# An antibody Fv against the small subunit of exodeoxyribonuclease 7

A glutamine sat in the middle of a helical surface crowded with charged side chains. That surface belonged to our target, the small subunit of bacterial exodeoxyribonuclease 7, and facing it was an antibody Fv. Everything said here about structures and binding came from computational prediction, with nothing measured.

The target sequence: MENINTSEKKINNLTFEEALKKLEENVLTLEKGDIGLDESIKIYEDGIKYSDYLLQRLDSAEKRIEELSAKNAEKDKQSFGVENLNI

The starting design: VH: QVQLQQPGAELVKPGASVKLSCKASGYGLGLRDINWVKQRPGQGLEWIGNIVPGDGDDNYNERFKSKATLTVDTSSSTAYMQLSSLTSDDSAVYYCARLPSRPHPESYWGQGTLVTVSA VL: EIVMTQAAPSVPVTPGESVSISCRSSKSLLDILGDNQLYWFLQRPGQSPQLLIYRASNRASGVPDRFSGSGSGTAFTLRISRVEAEDVGVYYCLQNLQYPLTFGAGTKLELK

Backbone model:
Amino acid sequence: MENINTSEKKINNLTFEEALKKLEENVLTLEKGDIGLDESIKIYEDGIKYSDYLLQRLDSAEKRIEELSAKNAEKDKQSFGVENLNI
Amino acid sequence: QVQLQQPGAELVKPGASVKLSCKASGYGLGLRDINWVKQRPGQGLEWIGNIVPGDGDDNYNERFKSKATLTVDTSSSTAYMQLSSLTSDDSAVYYCARLPSRPHPESYWGQGTLVTVSA
Amino acid sequence: EIVMTQAAPSVPVTPGESVSISCRSSKSLLDILGDNQLYWFLQRPGQSPQLLIYRASNRASGVPDRFSGSGSGTAFTLRISRVEAEDVGVYYCLQNLQYPLTFGAGTKLELK
Repeated sequence: MENINTSEKKINNLTFEEALKKLEENVLTLEKGDIGLDESIKIYEDGIKYSDYLLQRLDSAEKRIEELSAKNAEKDKQSFGVENLNI
Repeated sequence: QVQLQQPGAELVKPGASVKLSCKASGYGLGLRDINWVKQRPGQGLEWIGNIVPGDGDDNYNERFKSKATLTVDTSSSTAYMQLSSLTSDDSAVYYCARLPSRPHPESYWGQGTLVTVSA
Repeated sequence: EIVMTQAAPSVPVTPGESVSISCRSSKSLLDILGDNQLYWFLQRPGQSPQLLIYRASNRASGVPDRFSGSGSGTAFTLRISRVEAEDVGVYYCLQNLQYPLTFGAGTKLELK
């Protein structure tokens, strides 16, 4: 049970892929229904933390990509690339 | 419900540094970012940057990159901003806040810390 | 960096009137899902900013229905119908589409 506190520290240090695996494991554990109510609530709460972390990482990545795209569009303004019409 | 608690005021001398605190209550900091916002007296709001608890993933407004350093202590559920080489231009209220974003449309603000830089 | 422009620094109003506050961005705020990443805040005197509108047109929890947001792309409007005394303060728009996050300079709503 000390692993729950260690798990919160791991959440703070987990990669995107590790957090996604942890969320998937939590969903599978809840689907089985083999555990008590109090334990189920804790696993659900941890799952919410994983979900929040994953969504924030995607949002931050998108904002960084938007910033980079804006900078590239300013540099390419003079030469305006015409996209190939081969869709 | 998350509440962000900041000290009310800091009086500091030019050239010094100050470390402002932002303590989260309720569920603590969790894994969501904390943003810092500057407001000079009678002026608008300026975004300084944000930091994600734990891994230290941060983003800074370039205007503040040499002035502000953001950190988090997850064990105490407290975010910090250190301001260095203070001048009178740094006299302002500094808020910590969770700003609304695509995944999280809610917002919570601390009460702000008034930093006064005076000789 | 996206520049957010609120052209009117202040708007005088008589209680009961309706007003509109304008905000423009130097770049479209539509994201890849078709949502505008534009947010409105009210800062009452002596208080922290309070969220009023998220994603251009959605009222935040607890915000009266006399507040509404509209617009898309680069032009946005906050409308306040039947202004009350407690609506006095400074209104800010914020974009959260790209770093750095940027606010408009604010529009102060004042009673005549």

Antibody residues are marked VH or VL and numbered sequentially along each chain. At the start, VH covered the target's central Q56 and its surroundings, while VL lay farther along, around K63 and E66. Each trial mutated the best design so far, which we will call the template, and was judged against it. Only a mutation that improved the prediction was carried forward.

## VH L to K at position 31

We begin in CDR-H1, where L to K at position 31 decreased predicted affinity. The leucine had rested against target I11, K49 and Y53, whereas the lysine variant could not be placed reliably. A positive charge probably suited neither the nonpolar surfaces there nor the neighboring K49.

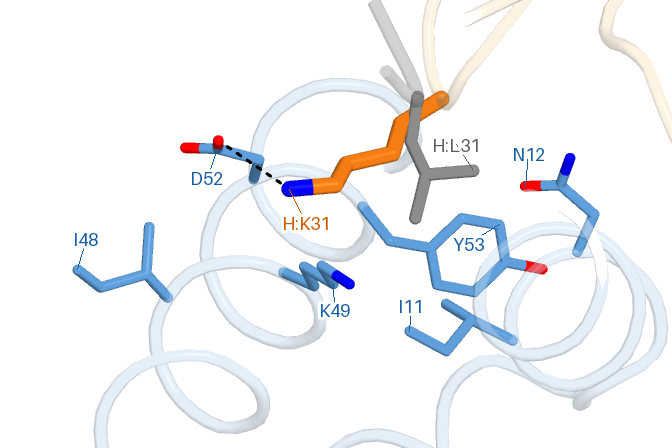
VH L to K at position 31 near target I11, K49 and Y53, with the old side chain gray, the new one orange and target residues blue. Here and below, any dashes link polar atoms that lie close in one sampled model; the description keeps to bonds found in a majority of the models.

## VH H to Y at position 104

With H to Y at position 104, in CDR-H3, the antibody was predicted to bind worse. The histidine had lain against target D52 and hydrogen-bonded to it. Tyrosine gave no dependable binding arrangement, perhaps because its hydroxyl reaches farther out than histidine's ring nitrogens.

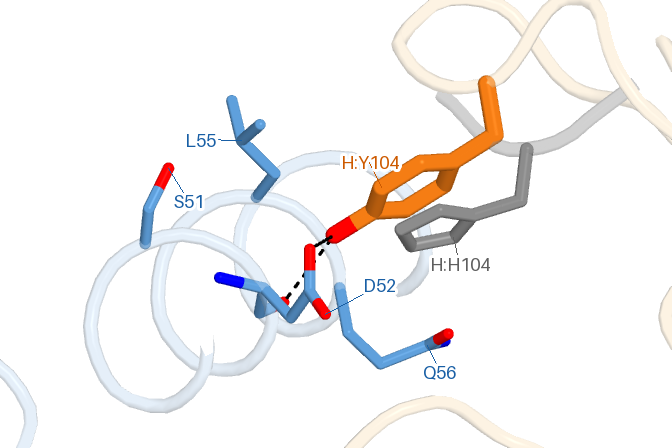
VH H to Y at position 104, beside target D52, L55 and Q56.

## VH H to F at position 104

H to F at position 104 increased predicted affinity and entered the template. Phenylalanine gave up the hydrogen bond to target D52 but spread its contact across D52, L55 and Q56, while VH R32 also settled against D52. Broader packing apparently outweighed the lost polar bond.

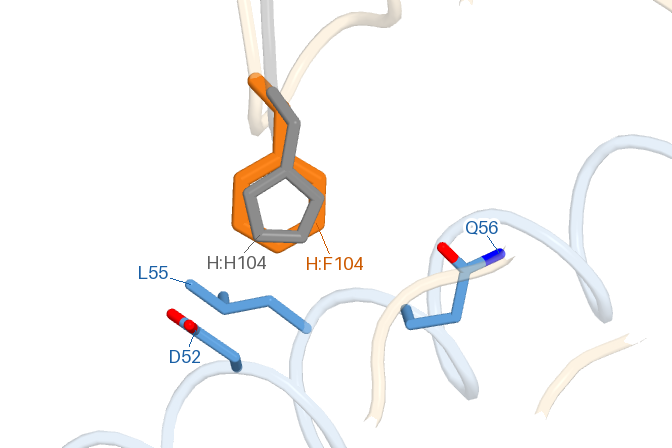
VH H to F at position 104, with target D52, L55 and Q56.

## VH P to I at position 103

Next door, P to I at position 103 was predicted to destabilize the complex severely. Proline had fitted against target L55 and D59, and with isoleucine the antibody's placement became uncertain. Both side chains are nonpolar, so proline's compact shape or its restraint on the loop may have been what mattered.

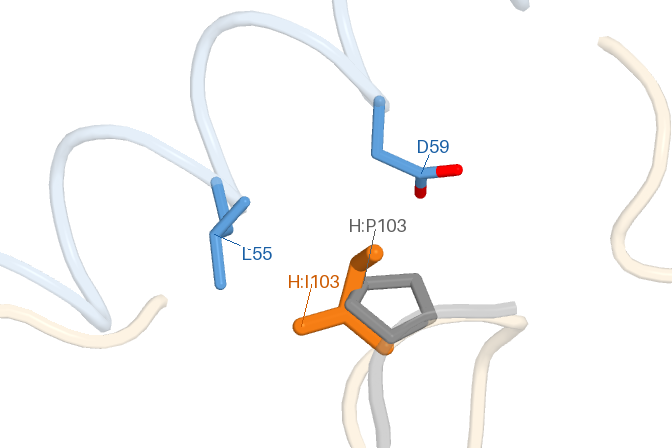
VH P to I at position 103, next to target L55 and D59.

## VL I to H at position 32

Over in CDR-L1, I to H at position 32 was predicted to stabilize the complex, and it was kept. Isoleucine had only grazed target E62, whereas histidine lay firmly against it. A polar ring plausibly made a better neighbor for that acid, although no hydrogen bond appeared. Elsewhere, VL Q98 gained contact with target E67, and VH F104 lost contact with target L55.

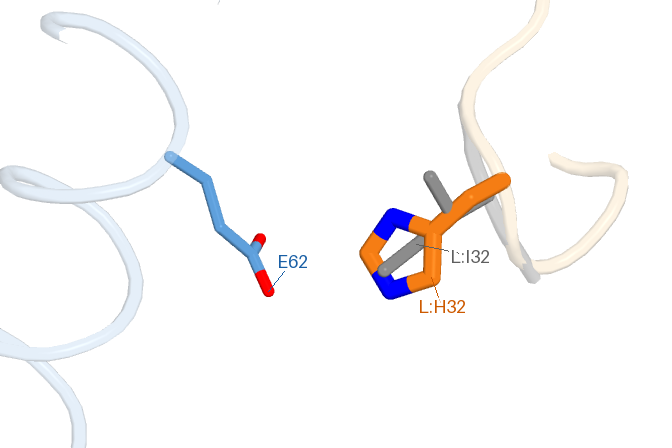
VL I to H at position 32, beside target E62.

## VH F to Y at position 104

Predicted affinity decreased sharply with F to Y at position 104. Phenylalanine had been touching target D52 and Q56. Tyrosine touched D52 and L55 and hydrogen-bonded to the D52 backbone, while VL Y99 lost its packing against target S60. Accommodating the hydroxyl seemed to cost more than the new bond returned.

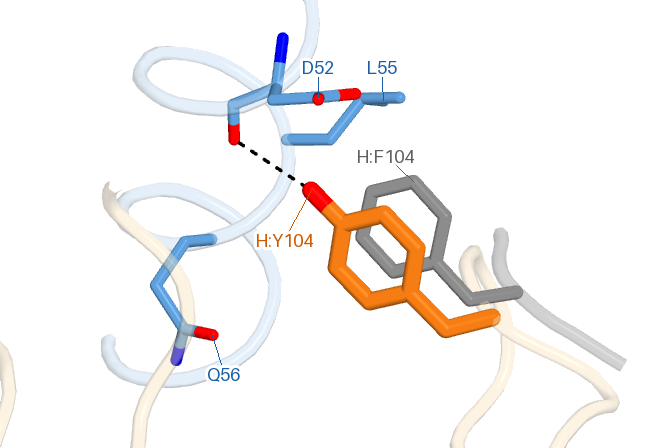
VH F to Y at position 104, among target D52, L55 and Q56.

## VL N to E at position 96

In CDR-L3, N to E at position 96 gave a variant predicted to bind far worse. Asparagine had hydrogen-bonded to target K63. You might have expected glutamate to make a salt bridge there, but no trustworthy arrangement emerged. The longer, charged side chain may not have fitted where the small amide did.

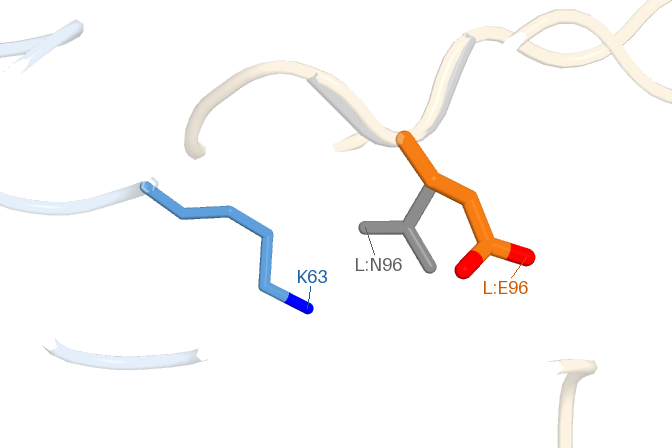
VL N to E at position 96 near target K63, with the variant laid onto the template's pose.

## VH F to P at position 104

F to P at position 104 caused a large decrease in predicted affinity. The ring that had covered target D52 and Q56 was gone, and the complex could not be modelled with confidence. Proline offers much less surface and could also have distorted the loop, especially directly after VH P103.

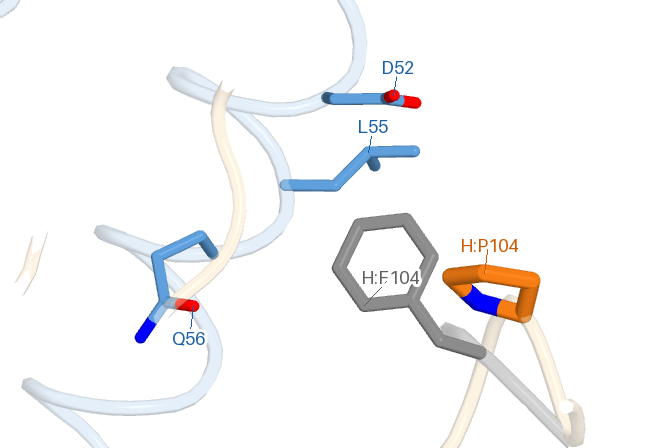
VH F to P at position 104, overlaid on the template's pose, with target D52, L55 and Q56.

## VH D to F at position 33

Back in CDR-H1, D to F at position 33 left predicted affinity about the same. Like aspartate, phenylalanine touched target Q56 and hydrogen-bonded to it through the backbone, and it also reached target S60. Nearby gains and losses may have cancelled: VH L31 and R32 picked up target Q56, for instance, while VH V52 let go of it.

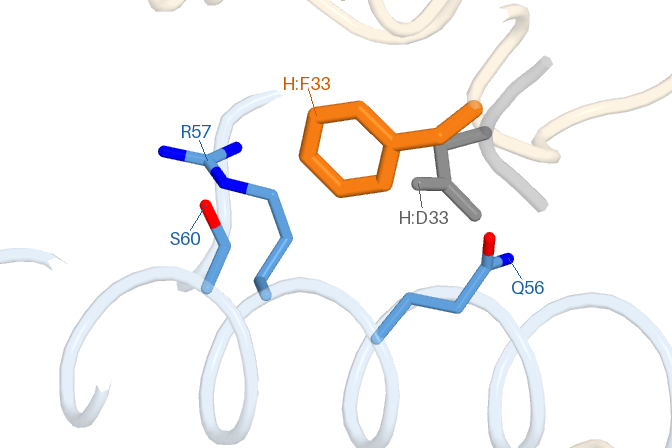
VH D to F at position 33, facing target Q56, R57 and S60.

## VH D to Y at position 33

With D to Y at position 33, the antibody was predicted to bind about as well as the template, so aspartate stayed. Tyrosine preserved the contacts with target Q56 and added packing and a hydrogen bond at S60. All three residues tried here made the backbone bond to Q56, which may explain the tolerance.

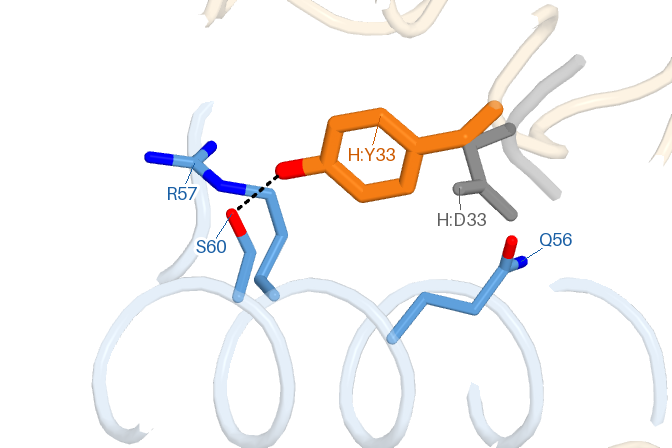
VH D to Y at position 33, with target Q56, R57 and S60.

## VH R to Y at position 32

The variant with R to Y at position 32 was predicted to bind better and became the template. Arginine had leaned on target D52 without forming a salt bridge, whereas tyrosine both touched it and hydrogen-bonded to it.

The antibody also shifted. VH L31 gained target E8 and I11, and VH V52 gained target R57, while VH L31, V52 and D55 gave up interactions with target Y53. The benefit could have come from the new bond, the new seating, or both.

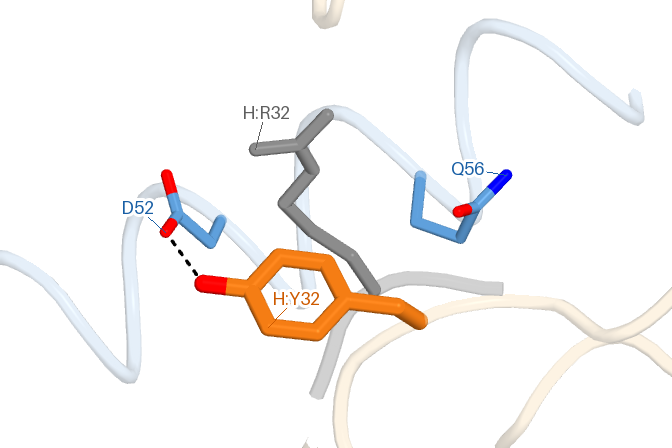
VH R to Y at position 32, beside target D52 and Q56.

## VH G to H at position 30

G to H at position 30 was predicted to destabilize the complex. Glycine had just brushed target E8, N12 and Y53. Histidine pressed against E8 and N12, but VH L31 lost target E8 and VH V52 lost target R57. The added bulk seemed to make contacts at the expense of other residues.

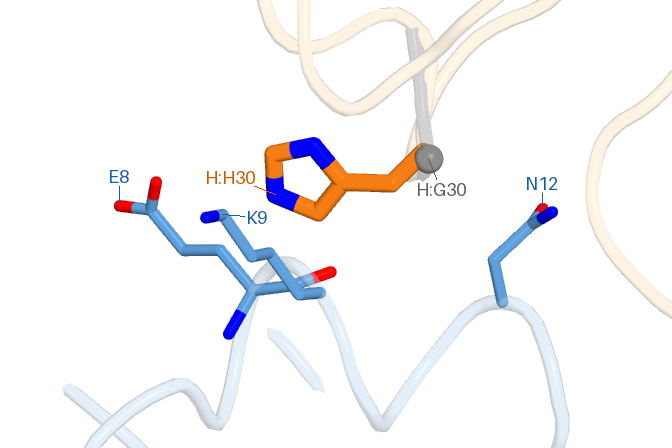
VH G to H at position 30, near target E8, K9 and N12.

## VH D to S at position 57

In CDR-H2, D to S at position 57 made little difference to predicted affinity and was not kept. Aspartate's salt bridge with target R64 gave way to a glancing contact. That bridge was probably worth little, as is often true of charge pairs that compete with water.

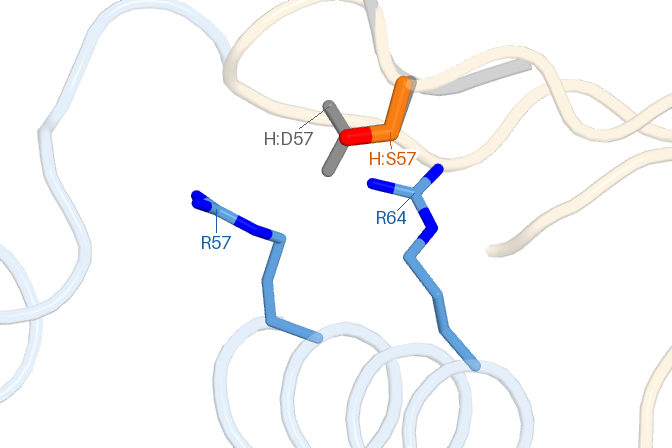
VH D to S at position 57, with target R57 and R64.

## VH P to A at position 53

Predicted affinity decreased with P to A at position 53. Proline had nestled against target Y53 and Q56, whereas alanine met N12. VH D57 and N59 gained hydrogen bonds to target S60, but VH L31 and V52 both lost packing. The proline ring may have helped to seat the whole loop.

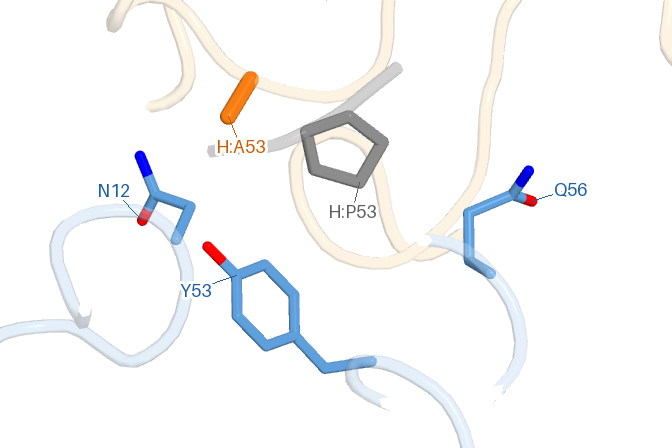
VH P to A at position 53, among target N12, Y53 and Q56.

## VH G to W at position 54

After G to W at position 54, the antibody was predicted to bind worse. Glycine's backbone had hydrogen-bonded to target N12. Tryptophan traded that bond for contact with target Y53, Q56, R57 and S60, while VH V52 lost its hold on R57 and S60. The large ring apparently displaced more useful interactions than it supplied.

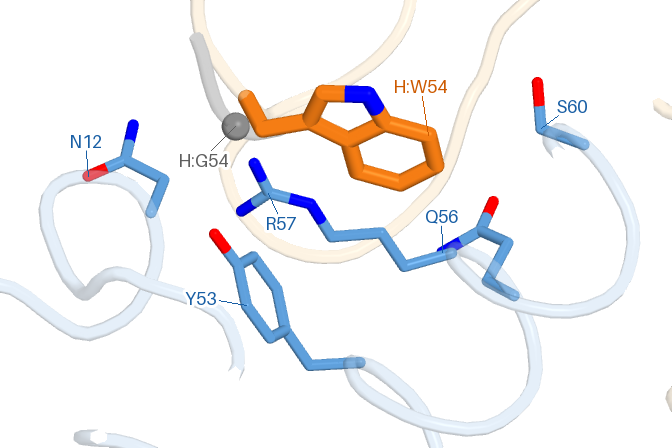
VH G to W at position 54, with target N12, Y53, Q56, R57 and S60.

## VH V to I at position 52

V to I at position 52 decreased predicted affinity. Valine had spanned target Q56, R57 and S60, but isoleucine reached only Q56. The backbone bond from VH G54 to target N12 also disappeared, as did the contact between VH L31 and target E8. Even one extra carbon seemed too much for this space.

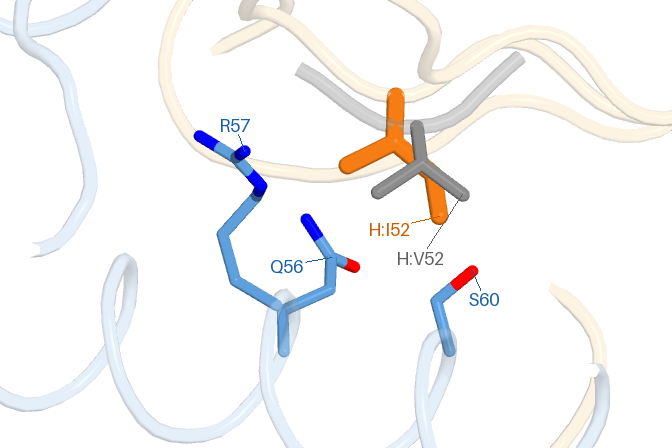
VH V to I at position 52, facing target Q56, R57 and S60.

## VH R to K at position 102

In CDR-H3, R to K at position 102 left the predicted stability of the complex essentially unchanged, and arginine remained. Both side chains formed a salt bridge with target E62, suggesting that either form of positive charge would serve.

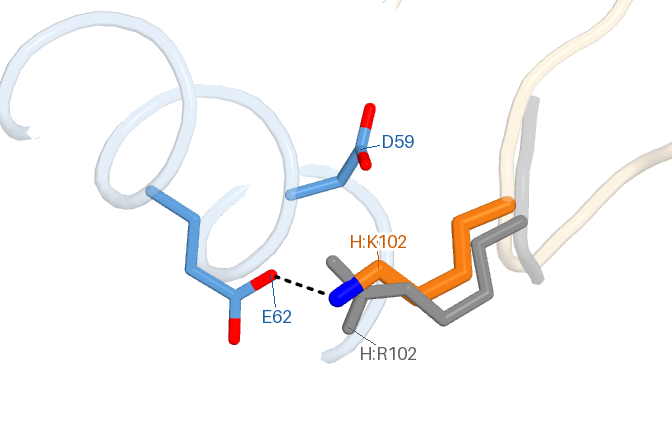
VH R to K at position 102, near target D59 and E62.

## VH V to Y at position 52

V to Y at position 52 was predicted to destabilize the complex greatly. Tyrosine touched target Q56, R57 and S60 just as valine had, so those contacts alone did not explain the result. Elsewhere, packing was lost between VH L31 and target E8, VH Y32 and target D52, and VH D33 and target Q56. The ring may have wedged CDR-H1 out of position.

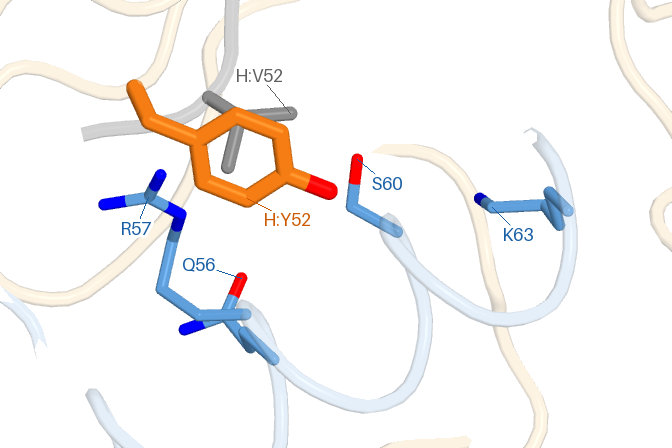
VH V to Y at position 52, beside target Q56, R57, S60 and K63.

## The resulting design

The best design carried VH H to F at position 104, VL I to H at position 32, and VH R to Y at position 32. It was predicted to bind far better than the starting antibody, with a confidently modelled interface.

Its sequence: VH: QVQLQQPGAELVKPGASVKLSCKASGYGLGLYDINWVKQRPGQGLEWIGNIVPGDGDDNYNERFKSKATLTVDTSSSTAYMQLSSLTSDDSAVYYCARLPSRPFPESYWGQGTLVTVSA VL: EIVMTQAAPSVPVTPGESVSISCRSSKSLLDHLGDNQLYWFLQRPGQSPQLLIYRASNRASGVPDRFSGSGSGTAFTLRISRVEAEDVGVYYCLQNLQYPLTFGAGTKLELK

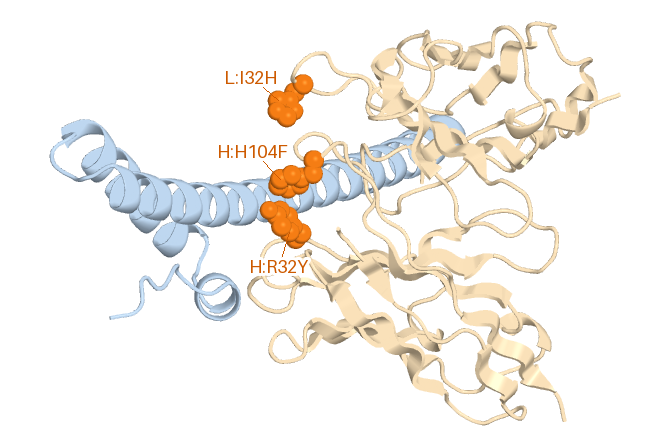
The whole final complex, with the target pale blue, the antibody pale orange and the side chains that differ from the start as orange spheres.

## What this target wants from a binder

The predictions favored a close fit around target D52, L55 and Q56. That meant an aromatic ring without a hydroxyl at VH 104, a tyrosine able to hydrogen-bond to D52 at VH 32, and proline at VH 103. Alongside these, they favored nonpolar leucine at VH 31, compact valine at VH 52, proline at VH 53, and glycine at VH 30 and 54.

Farther along, VL N96 and Y99 held target K63, with Y99 also reaching S60 and R64, and the neutral amide was preferred to glutamate at VL 96. Histidine was favored over isoleucine at VL 32, although its contact with target E62 was not prominent in the final model. There was more freedom at VH 33, which accepted aromatic rings, at VH 57, which accepted serine, and at VH 102, which accepted lysine.

The predictions argued against adding bulk at VH 30, 52 or 54, putting a positive charge at VH 31, replacing the interface prolines, or placing tyrosine or proline at VH 104. An extra hydrogen bond or a larger side chain was no guarantee of higher predicted affinity, and each had to be weighed against the packing it disturbed elsewhere.